# Fitting a minibinder to a sigma-24 subunit

How does a small protein cover a patch of leucines, isoleucines and phenylalanines when charged side chains stand among them? Greasy surfaces favor burial, whereas charges need either water or a partner. That was the problem posed by our target, an ECF-subfamily RNA polymerase sigma-24 subunit from Flavobacteriaceae. Every structure here, and every effect on binding, came from computation rather than experiment.

The target sequence: MTEIEAVVAMKGGDQMAFKYLFNLFYDRLVAYITTYTHDKIESEEIVQQAFISFWENKSKLDETKSPKSYLYAIVYNKFINSIKKSKKQNELLNQIWERALANRIEEDTDALQLRIQKMQQVIEALPPKCKEIIVMNKIQGIKYKDIADQLGISVKTVESQMRIAFTKIREAFKENDPLLFLLFK

The starting minibinder, 66 residues long: SRERRKAELAAIMRRVFERMGNPREHLESALAQIDAWYEAARGMSLDEFERELSLALAVYNQYFPN

A model of the two together, with the target as the first chain:
């Protein structure tokens, strides 16, 4: 089952598709938000609440988009709301520190969305065959062998087109996103 | 020193790659290029590096899951 197939099924009320996405992303989301909470128990609670919201709002999901970005956004928003409550409760002791942390997290979300938007633009600008193959593999979750079969080409050609796509993506991030640039080698 | 800072960057890379769920081979490839990471992190505090690495992996992992 691909991530996109699971979103379509989940919009129809399929609980097994929800469990698939839960098992796929739970540990990653906990690890992600723990970089901000420094408390695994708090992080697990936030992620659990995020999945409840994800399920409750399933009819609003855009099945043409990866659920990963949506889940990360929900988790981040839940964390920010928890900080705002904690700020009210602990106003005297850590007001400046908690404000600085909340501002960093809010900036991180904007920075994440800007980089995601740039990645989408770079993918849209790829040569048509490269774009088709990277979208099938990375957005639709289709394996190389199945891409080759569907397009009537060799697996080696799929690999070659993916390499071309990675090179173009890497060059797009070279100047402004040096760490992301290094990840594409 | 240069070697101490590389060790500090490598420690952060190990922690973040593991936390973000990336395959071990991705981490090993990145560590083999530690000089490039050192140059890319020029002028960053260790906290800034961890933040920027986490953001970069979040974007990468959205499109290239393992």

The binder faced the target mainly with its third helix. Early in that helix, R51 and E52 formed salt bridges with target D108 and R115. Farther along, A56, V59 and Y60 lay against the target's hydrophobic C-terminal stretch, while F64, in the closing loop, reached target I134 and F166. Each new design applied its swaps to the best so far, the incumbent.

## A56S+Y63F

Our first design, A56S+Y63F, scored above the start and became the incumbent. Both swaps lay in helix 3. Serine kept alanine's packing against target L179 and L180 and added a hydrogen bond to the L180 backbone. Without its hydroxyl, the ring at 63 kept target M119 and I123, left I139, and picked up I116 and Q120. Binder N66 also gained a hydrogen bond to the backbone of target K138. Either swap could have supplied the benefit.

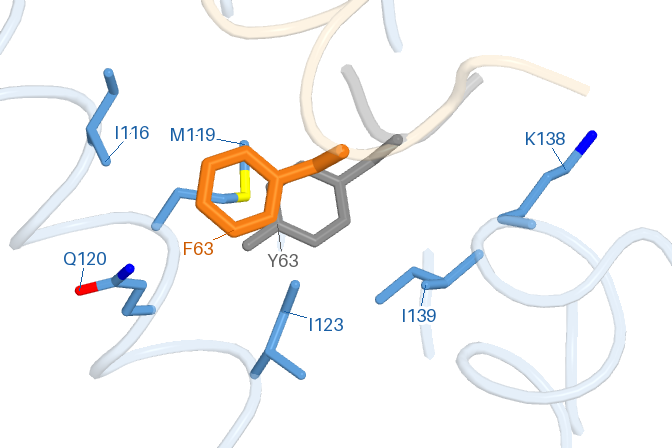
Y63F beside target I116, M119, Q120 and I123, with the old side chain gray, the new one orange and target residues blue. Throughout, dashed lines are the polar contacts of just the one model drawn; the text follows the consensus of the predictions, so the two can differ.

## G21Y+L53W+Y60E

With G21Y+L53W+Y60E, predicted affinity fell sharply. No reliable pose emerged, so we had only the old contacts to reason from. Binder G21, in a loop, and L53, in helix 3, had merely grazed the target, but Y60 had rested on target L183 and F184. A carboxylate there was plausibly costly, though the two bulky additions may also have interfered.

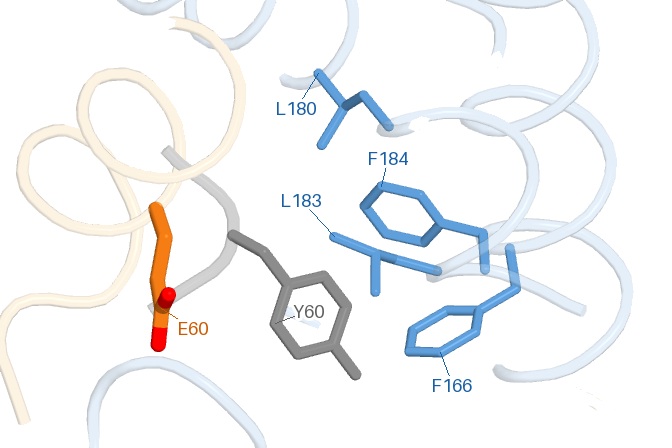
Y60E laid onto the earlier pose, with target F166, L180, L183 and F184.

## F49G+L53K

F49G+L53K also ranked far worse, and its placement was uncertain. In the incumbent, F49 had leaned on target L179, with L53 just brushing it. Glycine removed the ring and tends to loosen helices, while lysine brought charge to a greasy neighborhood. Either might have unsettled the start of helix 3.

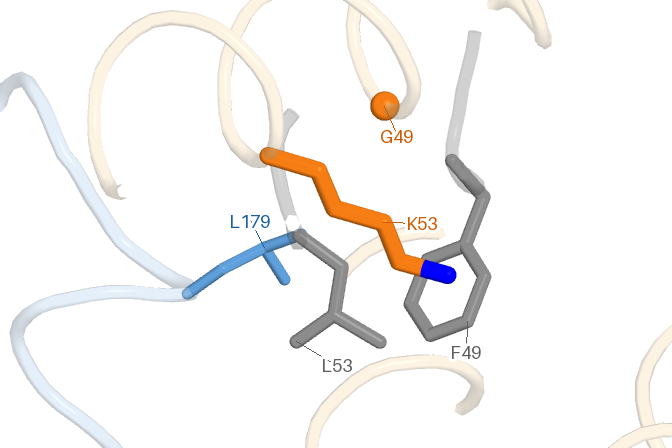
F49G+L53K superimposed on the earlier pose, near target L179.

## A40L+L53P+F64Y

Next, A40L+L53P+F64Y scored far below the incumbent, with no dependable complex. Proline lacks the amide hydrogen a helix needs, making it a natural suspect. But leucine also added bulk to helix 2 near target P178, and tyrosine put a hydroxyl on a ring that had nestled among target M119, I134, F166 and I169.

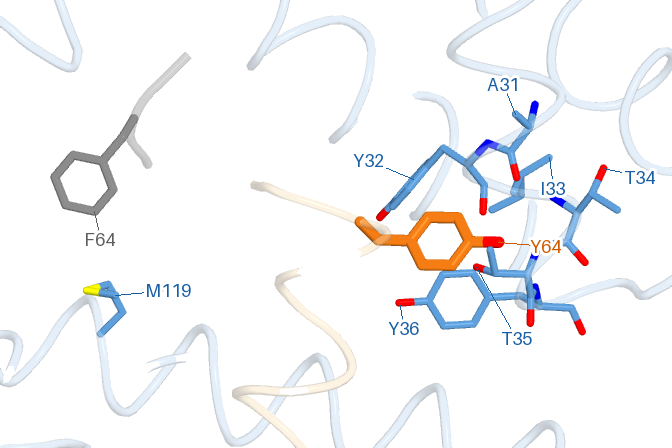
F64Y placed on the earlier pose, with target M119 and A31 through Y36.

## R51M+E52K

The modelled interface deteriorated with R51M+E52K. Both salt bridges disappeared and the binder moved. Methionine still touched target D108, and reached I105, but offered no charge to pair. Lysine reversed the charge that had suited target R115 and only skimmed L179. Lost electrostatic pairing seemed the likely cause.

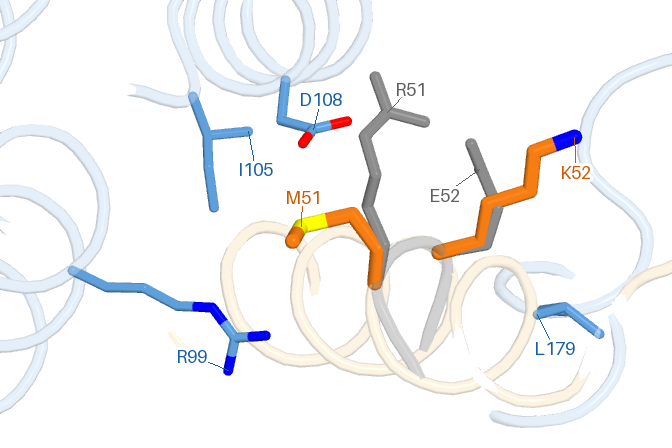
R51M+E52K with target I105, D108 and L179, the old binder overlaid on the new pose.

## M20V+L57H+F63Y

M20V+L57H+F63Y ranked worse than the incumbent. The restored tyrosine kept target M119 and I123 but gave up I116 and Q120, and binder N66 lost its hydrogen bond. That fitted a preference for phenylalanine at 63 without isolating it, since histidine also put a more polar group against target L183. Position 20, in helix 1, stayed marginal.

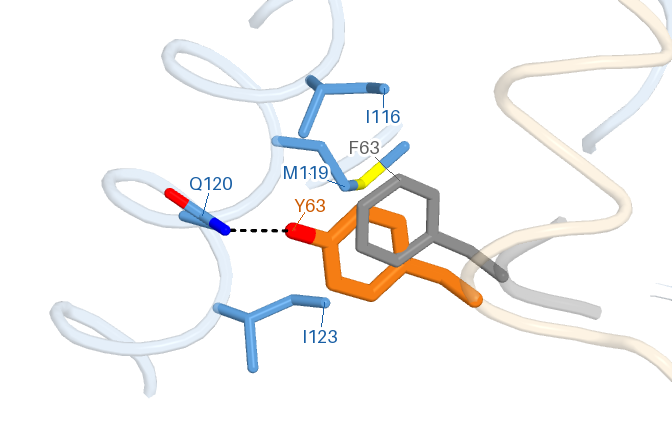
F63Y with target I116, M119, Q120 and I123.

## F49I+E52F

Predicted affinity fell steeply for F49I+E52F. Isoleucine scarcely reached target L179, where the old ring had packed, and phenylalanine at 52 surrendered the bridge to target R115 while finding little to touch. The pose shifted too. Apparently, adding hydrophobic surface was no compensation when it had no partner.

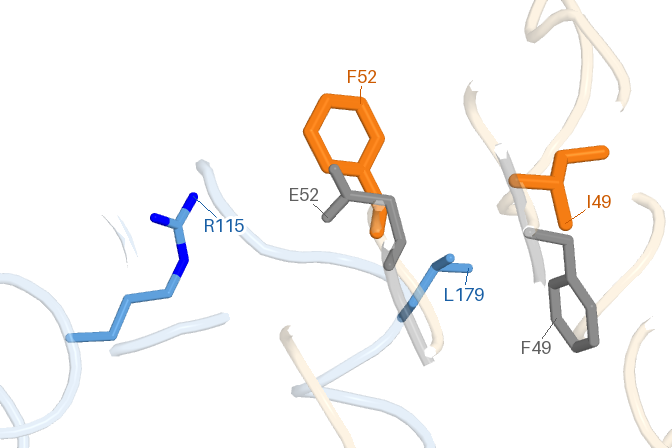
F49I+E52F beside target R115 and L179.

## A58L+Y60L

A58L+Y60L scored below the incumbent. On helix 3, L58 made fuller contact with target L112, and L60 still met L183 and F184, so those contacts alone did not explain the result. Binder S56 did lose its hydrogen bond to target L180, and leucine may have covered the patch less well than a ring.

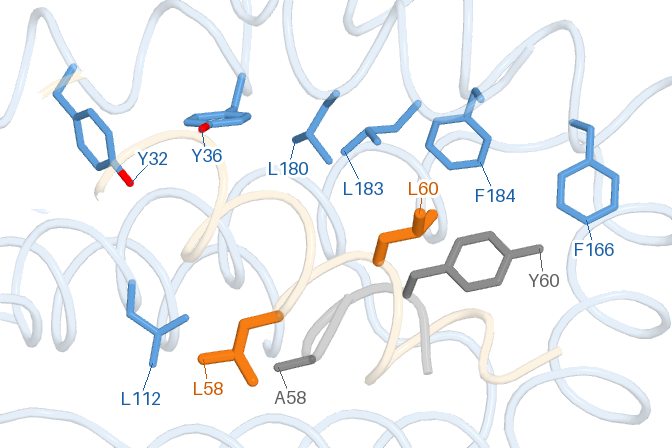
A58L+Y60L with target L112, L180, L183 and F184.

## W37Y+L55E+S56D

With W37Y+L55E+S56D, the modelled interface deteriorated greatly, leaving no trustworthy pose. Binder L55 had lain against target L112, and S56 against L179 and L180. Two carboxylates there would be expensive to strip of water, which probably mattered. The smaller ring at 37, in helix 2, may also have contributed.

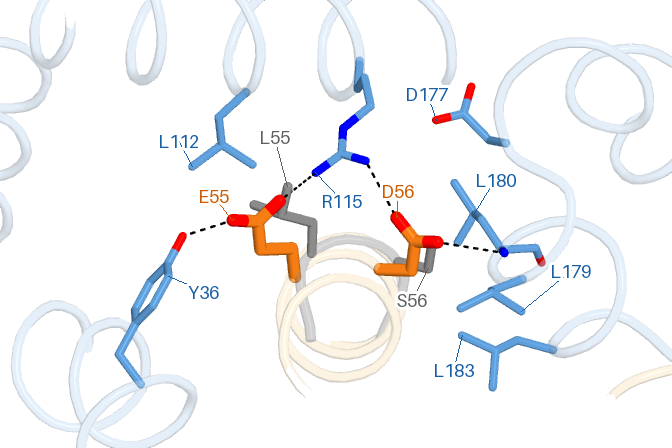
L55E+S56D among target L112, R115, D177, L179 and L180.

## A36P+A40S+V59L

A36P+A40S+V59L ranked far worse. Here, new contacts were a poor guide: serine hydrogen-bonded to the backbone of target P178, and leucine added target I116 and F173. Meanwhile, binder F63 lost target I116 and Q120, and binder F64 lost M119. Perhaps the larger leucine displaced those rings, or proline distorted helix 2.

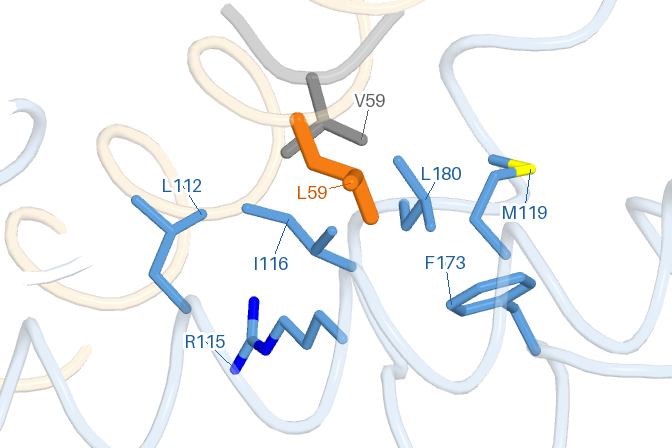
V59L with target R115, I116, M119, F173 and L180.

## E52L+Y60W

Predicted affinity fell with E52L+Y60W. Tryptophan retained target L183 and F184, but leucine could not pair with R115. The binder shifted, and its V59 and F64 both lost target M119. Like the earlier swaps of E52, this one accompanied a poorer result, suggesting that the bridge mattered, although it was never removed alone.

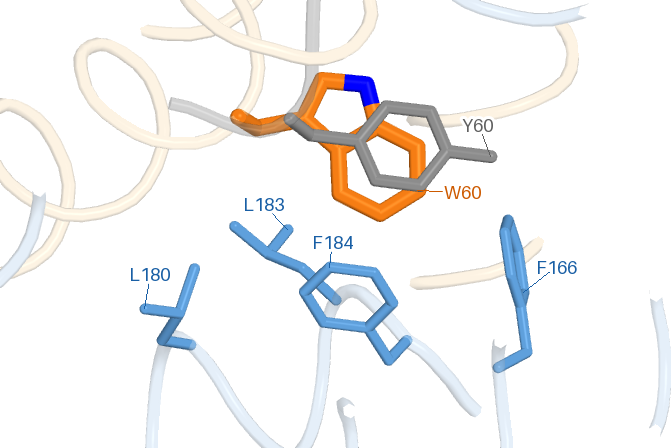
Y60W beside target F166, L180, L183 and F184.

## V59K+P65A

V59K+P65A scored far below the incumbent and could not be placed with confidence. Valine had sat against target R115, M119 and L180, so lysine would have faced both burial and a like charge. Loop residue P65 had hardly touched the target, though its stiffness may have helped position the neighboring F64.

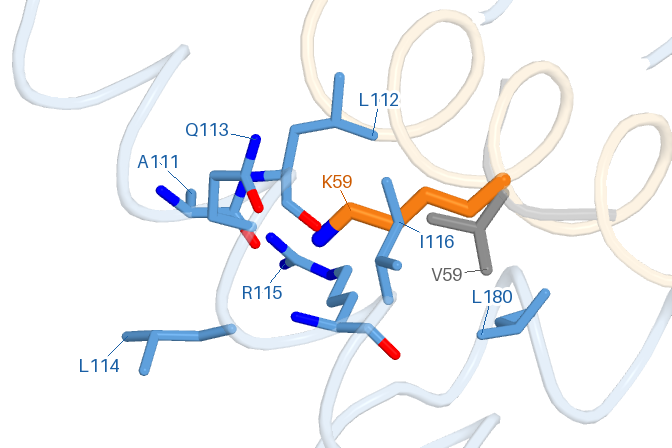
V59K mapped onto the earlier pose, with target L112, R115, I116 and L180.

## W37M+V59W+F64Y

W37M+V59W+F64Y likewise ranked far worse, with no convincing pose. Methionine replaced a broad ring that had covered target L179, L182 and L183. Tryptophan probably overfilled valine's space, and tyrosine again brought a hydroxyl toward mostly nonpolar neighbors. We could not separate these effects.

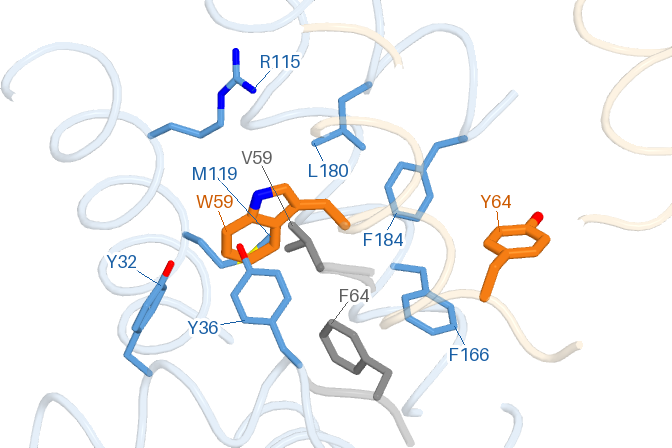
V59W+F64Y with target R115, M119, F166, L180 and F184.

## M20A+F64H+N66H

The modelled interface deteriorated under M20A+F64H+N66H. Where phenylalanine had engaged a whole hydrophobic cluster, the smaller, more polar H64 only brushed target K138 and F184, probably a substantial loss. In the shifted pose, H66 lacked asparagine's hydrogen bond to the K138 backbone, and binder position 20 remained peripheral.

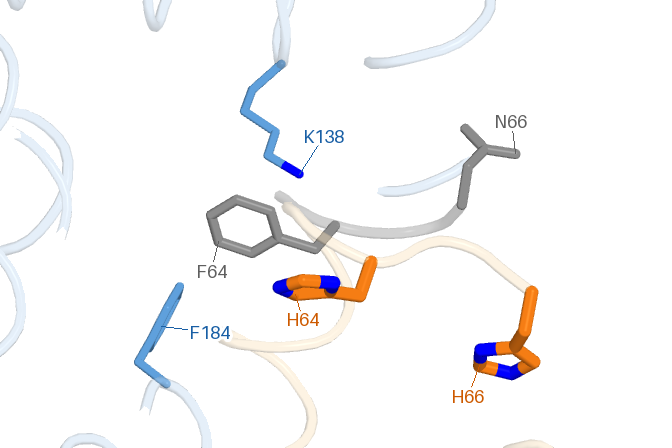
F64H+N66H near target K138 and F184, with the old binder overlaid on the new pose.

## W37F+S56W+F63E

For W37F+S56W+F63E, predicted affinity fell a long way, and the pose was unresolved. Glutamate put charge where a ring had met target I116, M119 and I123, while tryptophan demanded room where only small residues had sat. Either could have masked whatever the smaller ring at 37 did.

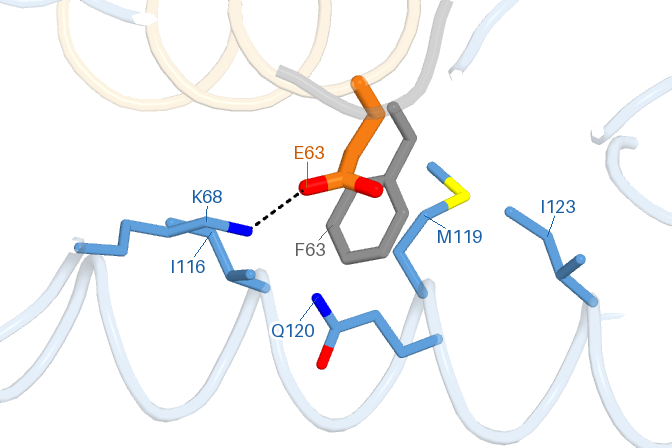
F63E with target I116, M119, Q120 and I123.

## M20F+W37F+Q62L

M20F+W37F+Q62L scored far above the incumbent and replaced it. On helix 3, glutamine had packed only against target I116. Leucine kept that contact and added I96, R99 and A100, while its backbone hydrogen-bonded to R99. F37 retained target L179 and L182 but released L183, and F20 only grazed target I105 and E107.

The binder also resettled. Its R19 formed a salt bridge with target E107, and its H26 and Q33 hydrogen-bonded to the backbones of target L183 and L182, although the earlier bonds from binder S56 and N66 to the target backbone were lost. Leucine's wider packing was an attractive explanation, but the gain belonged to the three swaps together.

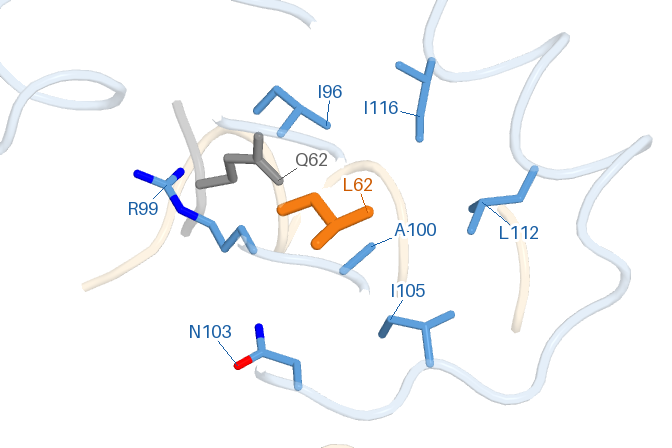
Q62L among target I96, R99, A100 and I116.

## A56S+Y63F and M20F+W37F+Q62L together

That last design was the best overall. It carried these five swaps, ranked far better than the start, and had a confidently predicted interface.

Its sequence: SRERRKAELAAIMRRVFERFGNPREHLESALAQIDAFYEAARGMSLDEFERELSLSLAVYNLFFPN

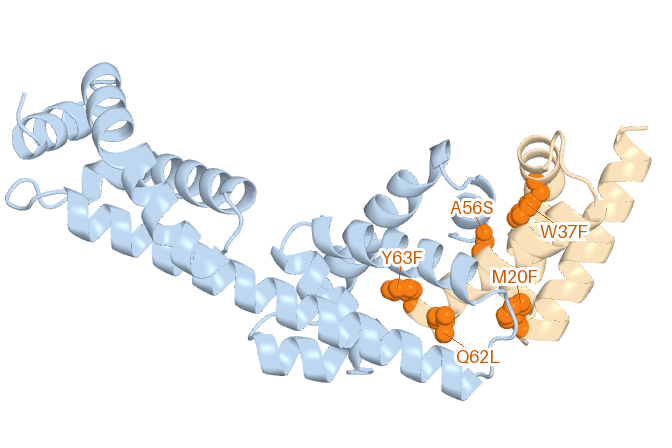
The whole final complex, with the target pale blue, the binder pale orange and side chains that differ from the start as orange spheres.

So what did this target want? With the caution that no swap was tested alone, the predictions favored a hydrophobic face along helix 3 and the following loop: leucine at 55, compact valine at 59, tyrosine at 60, leucine at 62, and phenylalanines at 63 and 64. Binder F37 and F49 added aromatic cover over target L179.

They also favored polar groups with partners: binder E52 opposite target R115, binder R19 opposite target E107, and a small serine at 56, which ended up hydrogen-bonded to target R115 and D177. They disfavored designs that removed the acid at 52, put proline inside a helix, enlarged 56 or 59, made the rings at 63 or 64 more polar, or placed charge on the hydrophobic face.